Q: The target is an ArnR1-like winged helix-turn-helix domain-containing protein, with this sequence: MVSLPLDDIKSHILWKLHIRRIWGGKHTAIENVAKGVQNHLRGDYIEMAKKLIKHGFILSKPTSYGQQISLNPRKMEEIIKLVTEFANKTGKHLI

The starting design is an 80-residue minibinder: SLLAFIRRLYKIVRIAIERGADEAGMRAVVRRLKRLYRENKGLFSEQQQRVIREYLGLLFEIIKNYLREYRERMAAEARQ

Structure prediction before any mutation:
Amino acid sequence: MVSLPLDDIKSHILWKLHIRRIWGGKHTAIENVAKGVQNHLRGDYIEMAKKLIKHGFILSKPTSYGQQISLNPRKMEEIIKLVTEFANKTGKHLI
Amino acid sequence: SLLAFIRRLYKIVRIAIERGADEAGMRAVVRRLKRLYRENKGLFSEQQQRVIREYLGLLFEIIKNYLREYRERMAAEARQ
């Protein structure tokens, strides 16, 4: 896999959540955004996920076992644009 | 274009969520999405129609999740 710039990390995270259909009330652990990512990049992915929460792309629900996250339906048009561009650029499926 | 049509469907759902639609309101949204597909599917190839139906399925799942959260919120407010 080619190394990704920060804008690609953002879209990659959104794509990962989108293909698993993690929207609104369906959640996953924040750590899962870095699943399958090279070890030296995992921190960058976690930090980007935190920025996406801050900017409203990702919803966060704190629990006793950590943060649970989902894509924010209030930004779905923008998310779909970014995810579609990312999938086309990298050859990944969109569904 | 295909992407433009899909984004139009998403916009309808996003606006309904922003307005706090209840279950009846979301049933109306589902009917509207189905109607828009029926009326416009002839503009798309068979393969494109399959893609649109996949995105409709995702939108229906998003609505289902929204309504589950809505009902959970209503239940929590009733306990206060």
């Amino acid at each position: 896999m080619v190394s990704l710039p920060l804008d690609d990390i953002k879209s990659h995270i959104l794509w990962k959540l989108h293909i698993r259909r993690i929207w609104g009330g369906k959640h996953t652990a924040i750590e899962n955004v870095a699943k399958g990512v090279q070890n030296h990049l995992r921190g960058d992915y976690i930090e980007m996920a935190k920025k996406l929460i801050k900017h409203g792309f990702i919803l966060s629900k704190p629990t006793s076992y950590g943060q649970q996250i989902s894509l924010n339906p209030r930004k779905m048009e923008e998310i779909i644009k970014l995810v579609t561009e990312f999938a086309n650029k990298t050859g990944k499926h969109l569904i | 274009s295909l992407l433009a049509f899909i984004r139009r469907l998403y916009k309808i759902v996003r606006i309904a969520i922003e307005r706090g639609a209840d279950e009846a309101g979301m049933r109306a949204v589902v009917r509207r999405l189905k109607r828009l597909y029926r009326e416009n599917k002839g503009l798309f190839s068979e393969q494109q129609q399959r893609v649109i139906r996949e995105y409709l399925g995702l939108l229906f799942e998003i609505i289902k999740n929204y309504l589950r959260e809505y009902r959970e919120r209503m239940a929590a407010e009733a306990r206060q």

Where on the target does it sit?

A: The site combines a helical stretch, from target Met76 to Thr84, with loops carrying target Arg21, Trp23, Lys26, Pro73, Arg74, Leu94 and Ile95. The binder meets it with helices 1 and 3. Every structure and outcome here reflects a computed view of the interface, not a laboratory measurement. Each design is compared with the parent, meaning the best design so far.

Q: Does aspartate in place of binder Asn65 improve, impair or maintain binding?

A: It likely maintains it, and the parent stays. Asn65, on helix 3, hydrogen-bonds to the backbone of target Trp23, whereas aspartate only grazes target Trp23 and Lys26. That hydrogen bond appears dispensable.

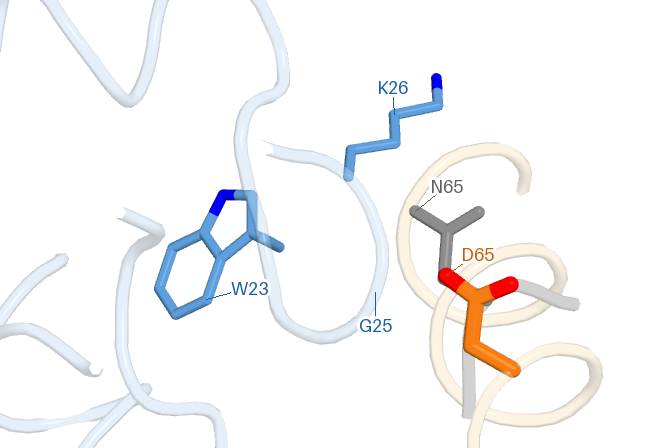
Aspartate (orange) in place of binder Asn65 (gray), with target Trp23, Gly25 and Lys26 in blue. The close-ups each come from a single predicted structure, whose polar contacts are dashed; the text goes by what most predictions agree on, which may be fewer bonds.

Q: Does glycine in place of binder Ile62 weaken or strengthen the grip on the target?

A: It weakens the predicted grip greatly. Ile62, on helix 3, rests against target Trp23 and Pro73, and with glycine the binder cannot be placed reliably. Removing the side chain probably takes away a hydrophobic anchor against those two rings.

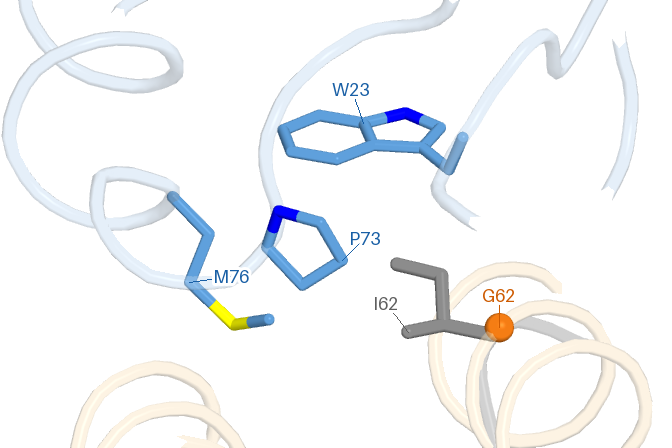
Glycine in place of binder Ile62, overlaid on the parent's pose, with target Trp23, Pro73 and Met76.

Q: In which direction do asparagine in place of binder Tyr55 and methionine in place of Asn65 push binding?

A: Downward, by prediction. In the parent's helix 3, Tyr55 lies against target Leu94 and Ile95, and Asn65 bonds to the backbone of target Trp23. This design's placement is too uncertain to reveal new contacts, and neither substitution can be blamed alone.

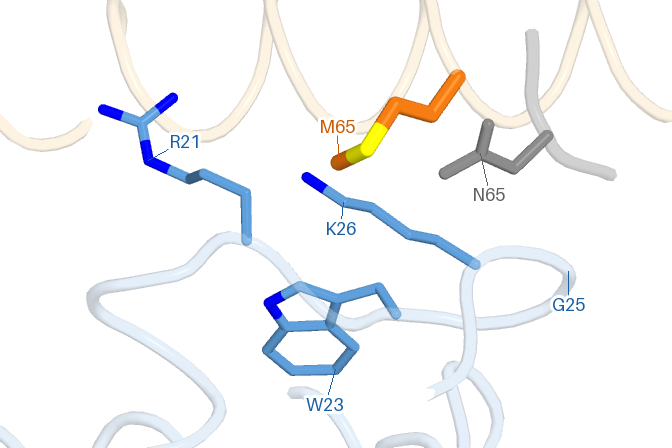
Methionine in place of binder Asn65, with target Arg21, Trp23, Gly25 and Lys26.

Q: Estimate whether alanine in place of binder Glu18, with lysine in place of Arg68, improves, impairs or maintains binding.

A: The pair likely impairs it. Glu18 on helix 1 only brushes target Arg74, as Arg68 on helix 3 does target Gly25. The design has no dependable pose, and such faint contacts do not explain why.

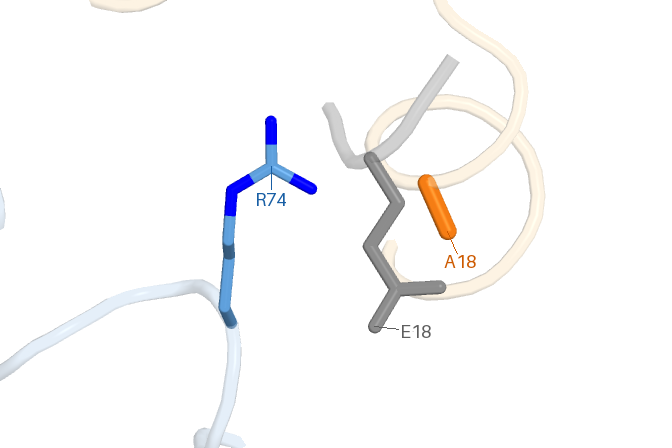
Alanine in place of binder Glu18, with target Arg74.

Q: Does leucine in place of binder Arg7 loosen or tighten the hold?

A: It tightens the modelled hold greatly, and this design becomes the parent. Arg7, on helix 1, lies against target Lys81, while leucine contacts target Glu77, Ile80 and Lys81. It plausibly covers the nonpolar parts of those side chains while removing a positive charge from beside the lysine.

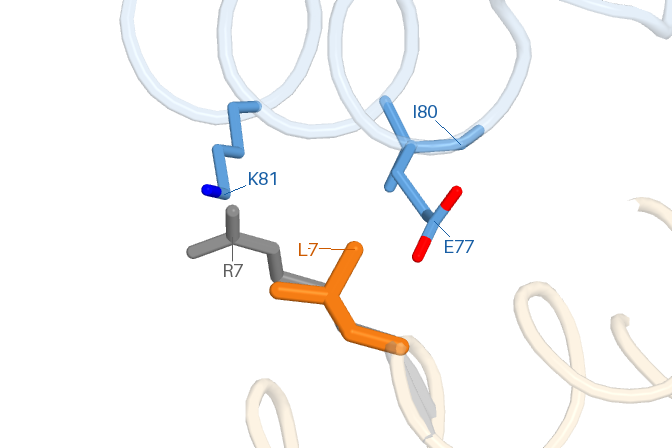
Leucine in place of binder Arg7, with target Glu77, Ile80 and Lys81.

Q: Which way does binding move with glutamate in place of binder Gly57 and threonine in place of Leu58?

A: Upward in the prediction, so both helix 3 substitutions join the parent. Threonine keeps leucine's contacts with target Arg21 and Trp23 and adds a hydrogen bond to that arginine, which position 57 only skims before and after. Binder Tyr55 trades target Ile95 for Ile80, and binder Glu61 loses a salt bridge to target Arg21. The new hydrogen bond may help, but the two substitutions' effects cannot be separated.

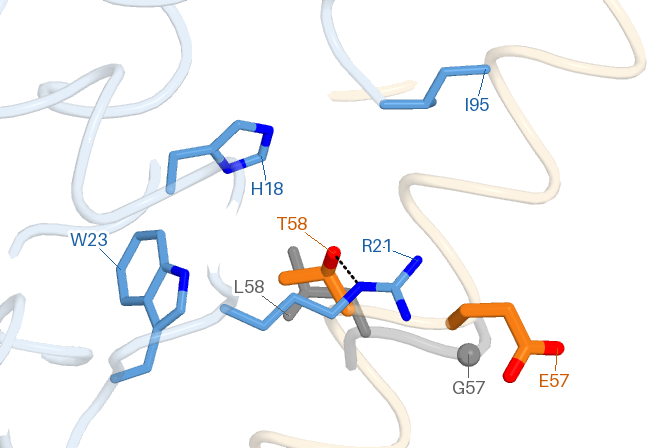
Threonine in place of binder Leu58 and glutamate in place of Gly57, with target His18, Arg21, Trp23 and Ile95.

Q: Does histidine in place of binder Tyr55 improve, impair or maintain binding?

A: It likely improves it by a wide margin, and histidine is carried forward. In the parent, tyrosine contacts target His18 and Ile80 and hydrogen-bonds to target Thr84. Histidine keeps only the Ile80 contact, so the contacts do not account for the gain.

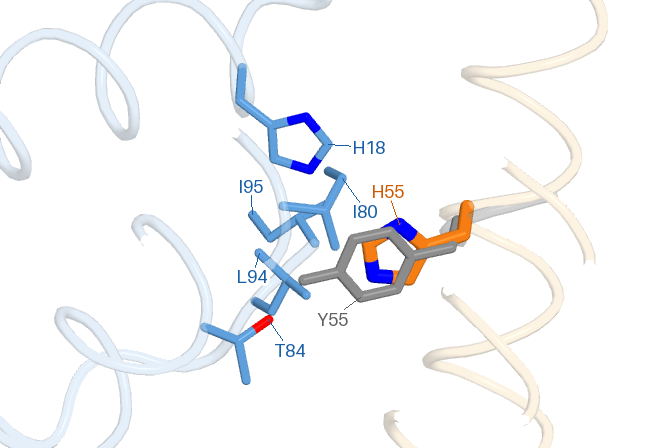
Histidine in place of binder Tyr55, with target His18, Ile80, Thr84, Leu94 and Ile95.

Q: Does valine in place of binder Ile6 weaken or strengthen the grip?

A: Neither; the predicted grip is essentially unchanged, and isoleucine stays. Both residues on helix 1 scarcely reach target Ile80, so trimming one carbon presumably costs little.

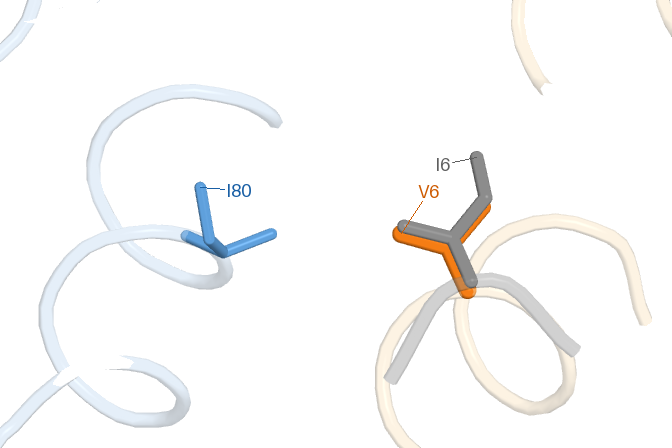
Valine in place of binder Ile6, with target Ile80.

Q: In which direction does methionine in place of binder Arg14 push binding?

A: Downward, as computed. Arg14, on helix 1, lies against target Arg74 and forms a salt bridge with target Glu77. Methionine contacts target Arg74, Lys75 and Met76 but has no charge to offer, and binder Lys11 also loses touch with Glu77. The new packing apparently cannot replace the charge pair.

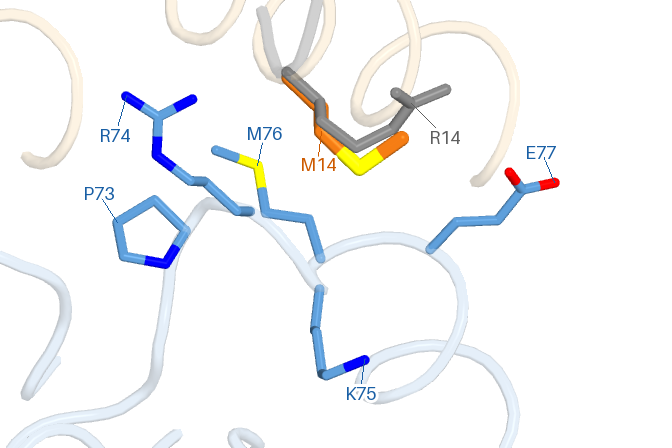
Methionine in place of binder Arg14, with target Arg74, Lys75, Met76 and Glu77.

Q: Estimate the effect of glutamate in place of both binder Ile17 and Thr58.

A: It likely impairs binding severely, leaving no trustworthy pose. In the parent, Ile17 on helix 1 just grazes target Pro73, Arg74 and Met76, while Thr58 sits against target Arg21 and hydrogen-bonds to it. A longer, charged side chain may fit poorly there, even beside an arginine, but this pair alone cannot assign the loss.

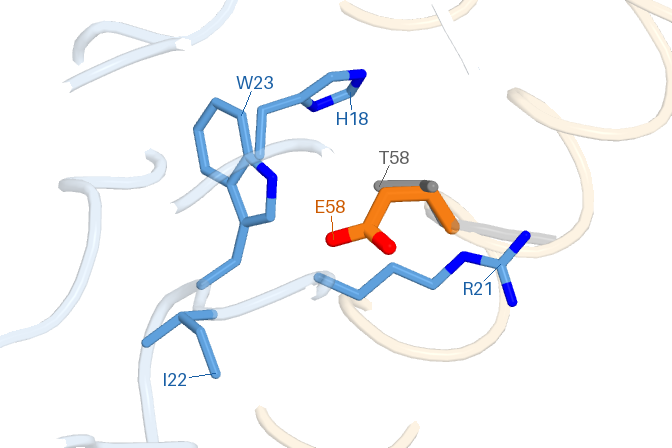
Glutamate in place of binder Thr58, overlaid on the parent's pose, with target His18, Arg21, Ile22 and Trp23.

Q: Is the grip weaker or stronger with methionine in place of binder His55?

A: Neither, in the prediction, so histidine stays. Methionine keeps target Ile80 and adds target His18, Leu94 and Ile95. Binder Thr58 gains target Trp23 and binder Ile62 gains target Pro73, while binder Leu7 loses target Lys81. Broader contact need not mean a better design. Both residues are smaller than tyrosine, which may be what suits this spot.

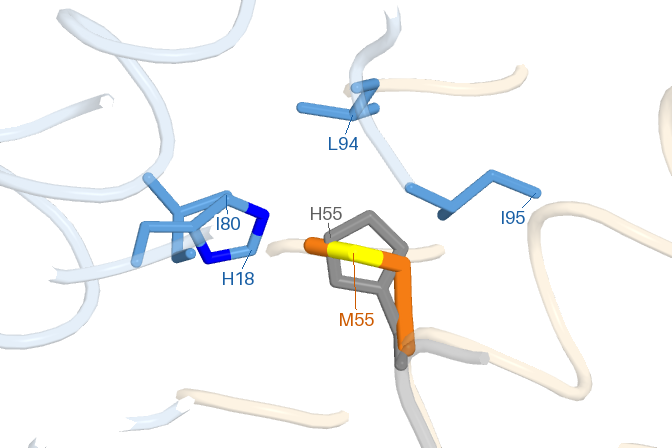
Methionine in place of binder His55, with target His18, Ile80, Leu94 and Ile95.

Q: Where does aspartate in place of binder Glu18 push binding?

A: Nowhere; predicted binding stays put, as does the parent. Glutamate leans on target Arg74, and the shorter aspartate forms a salt bridge with it. Competition from water may leave that bridge worth little.

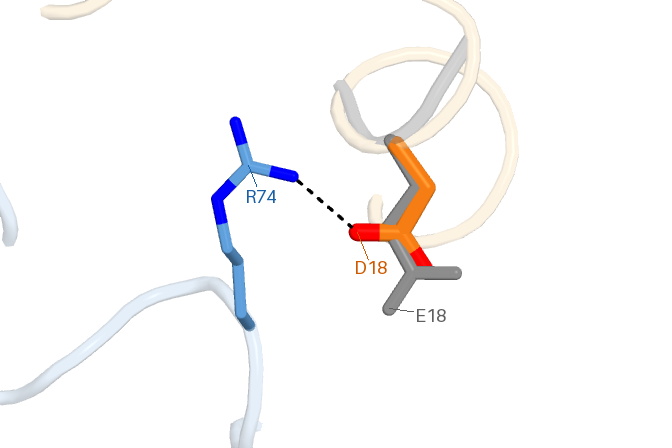
Aspartate in place of binder Glu18, with target Arg74.

Q: Does isoleucine in place of binder Arg14 improve, impair or maintain binding?

A: It likely impairs it greatly. Isoleucine contacts only target Met76, giving up target Arg74 and the salt bridge to target Glu77, and binder Lys11 again loses Glu77. Short and branched, it seems to lack methionine's reach as well as arginine's charge.

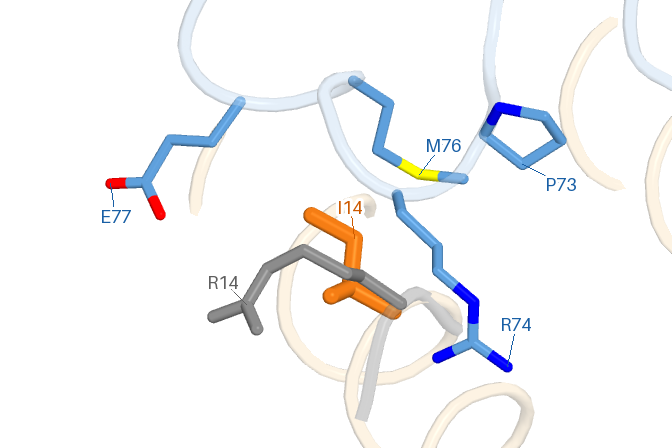
Isoleucine in place of binder Arg14, with target Pro73, Arg74, Met76 and Glu77.

Q: Do aspartate in place of binder Arg14 and leucine in place of Ile17 weaken or strengthen the grip?

A: They sharply weaken the expected grip. Aspartate touches target Met76 but sets a negative charge near target Glu77, where the salt bridge was. Leucine, like isoleucine, hardly meets the target. Binder Thr58 gains target Trp23, and binder Ile62 loses target Met76. Charge repulsion is a plausible cause, given the other substitutions at 14, though leucine is not assessed alone.

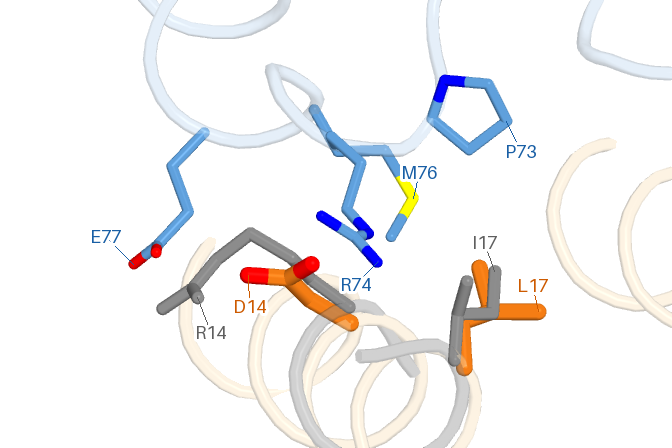
Aspartate in place of binder Arg14 and leucine in place of Ile17, with target Pro73, Arg74, Met76 and Glu77.

Q: In which direction does glutamate in place of binder Ile17, by itself, push binding?

A: Nowhere much, as modelled, and the parent stays. Glutamate settles against target Pro73, which isoleucine only brushes. This suggests that the earlier double glutamate design suffers from the substitution at 58, alone or in combination.

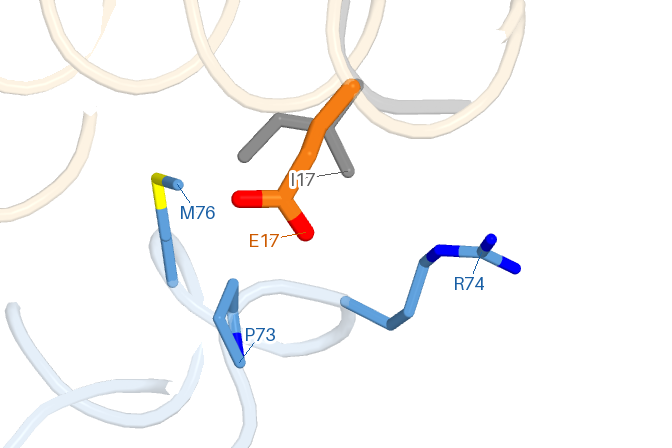
Glutamate in place of binder Ile17, with target Pro73, Arg74 and Met76.

Q: Estimate whether glycine in place of binder Glu18 improves, impairs or maintains binding.

A: It likely maintains it, and is not carried forward. Contact with target Arg74 nearly vanishes, so this side chain seems to contribute little in this parent.

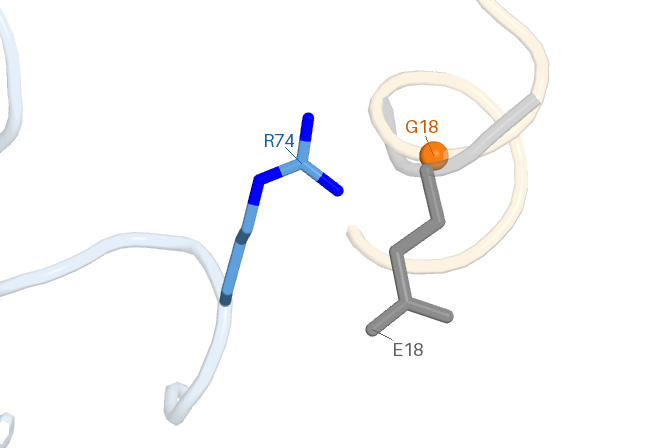
Glycine in place of binder Glu18, with target Arg74.

Q: Does asparagine in place of binder Glu54 loosen or tighten the hold?

A: Neither; the computed hold is about the same, and glutamate stays. Glu54, on helix 3, makes a salt bridge and a backbone hydrogen bond with target Arg21 and touches target Ile95. Asparagine offers just a hydrogen bond to that arginine, so a neutral polar partner appears sufficient.

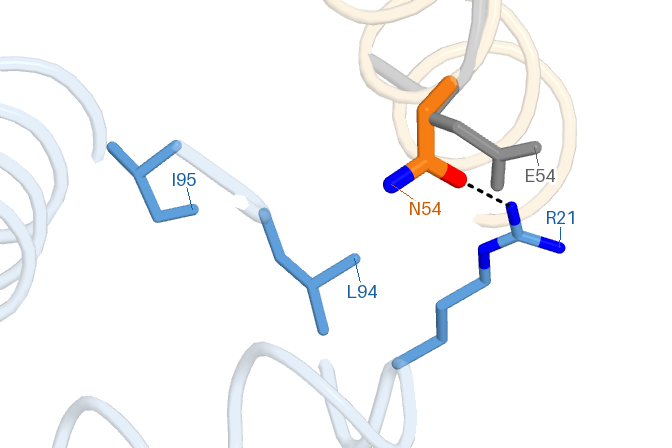
Asparagine in place of binder Glu54, with target Arg21, Leu94 and Ile95.

Q: Which way do tyrosine in place of binder Lys11 and arginine in place of Ile17 push binding?

A: Predicted binding stays put, and neither is kept. On helix 1, tyrosine loses most of lysine's contact with target Glu77, while arginine meets target Pro73 more fully than isoleucine does. Both positions may be tolerant, or the effects may cancel.

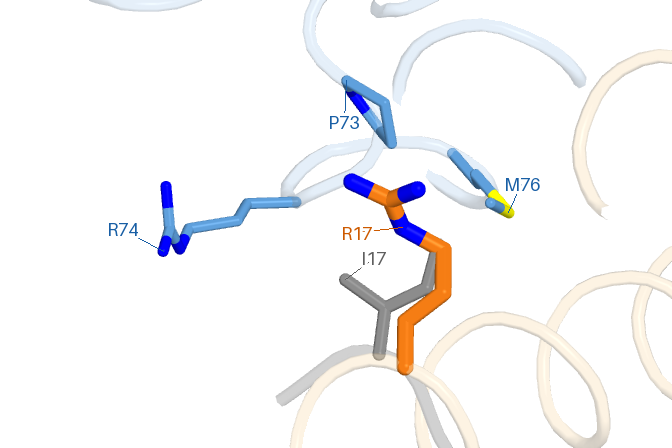
Arginine in place of binder Ile17, with target Pro73, Arg74 and Met76.

Q: Does arginine in place of binder Lys11 improve, impair or maintain binding?

A: It likely maintains it, so lysine stays. Either positive side chain lies against target Glu77, which probably makes them interchangeable. Binder Val51 gains contact with target Leu94, to no evident benefit.

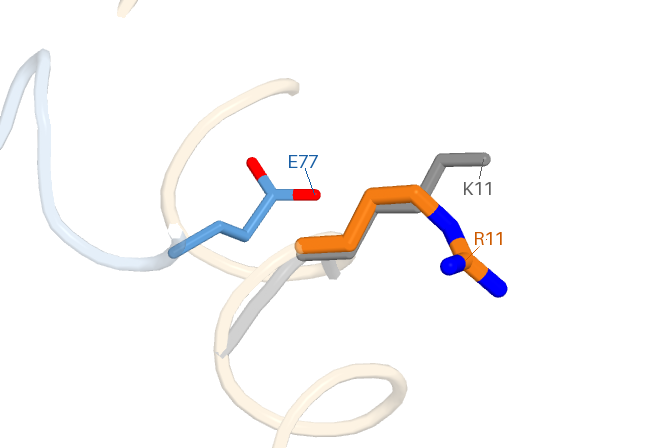
Arginine in place of binder Lys11, with target Glu77.

Q: Which design ranks best overall?

A: The one with leucine in place of binder Arg7, histidine in place of Tyr55, glutamate in place of Gly57 and threonine in place of Leu58. It is predicted to bind far better than the start, with a confidently modelled interface. Its sequence is: SLLAFILRLYKIVRIAIERGADEAGMRAVVRRLKRLYRENKGLFSEQQQRVIREHLETLFEIIKNYLREYRERMAAEARQ

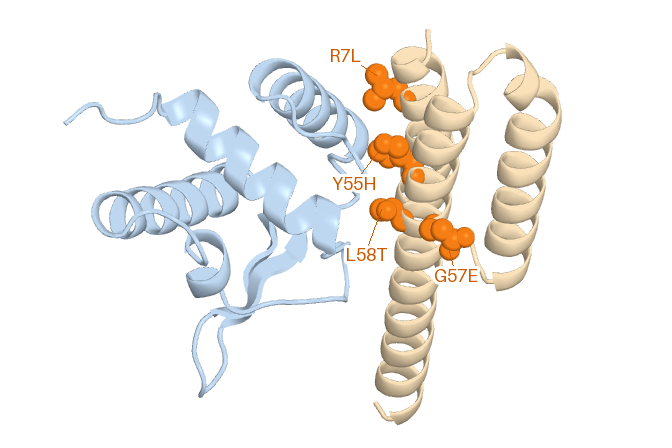
The whole final complex, with the target pale blue, the binder pale orange and side chains that differ from the start as orange spheres.

Q: What does this target want from a binder?

A: On binder helix 1, the predictions favor a hydrophobic leucine at 7, against target Ile80 and its neighbors, and a long, positive arginine at 14, paired with target Glu77. Binder Leu3, Tyr10 and Val13 also line that target helix, though they are never varied.

On binder helix 3, they favor histidine or methionine over tyrosine at 55, and a hydrophobic side chain such as isoleucine at 62, against target Trp23. Beside target Arg21, they favor a small hydrogen-bonding threonine at 58, whose benefit is seen only together with glutamate at 57.

Binder positions 6, 11, 17, 18, 54 and 65 each tolerate the single substitutions tried. The predictions argue against stripping the side chain from 62, putting a nonpolar or acidic residue at 14 and, less certainly, placing glutamate at 58.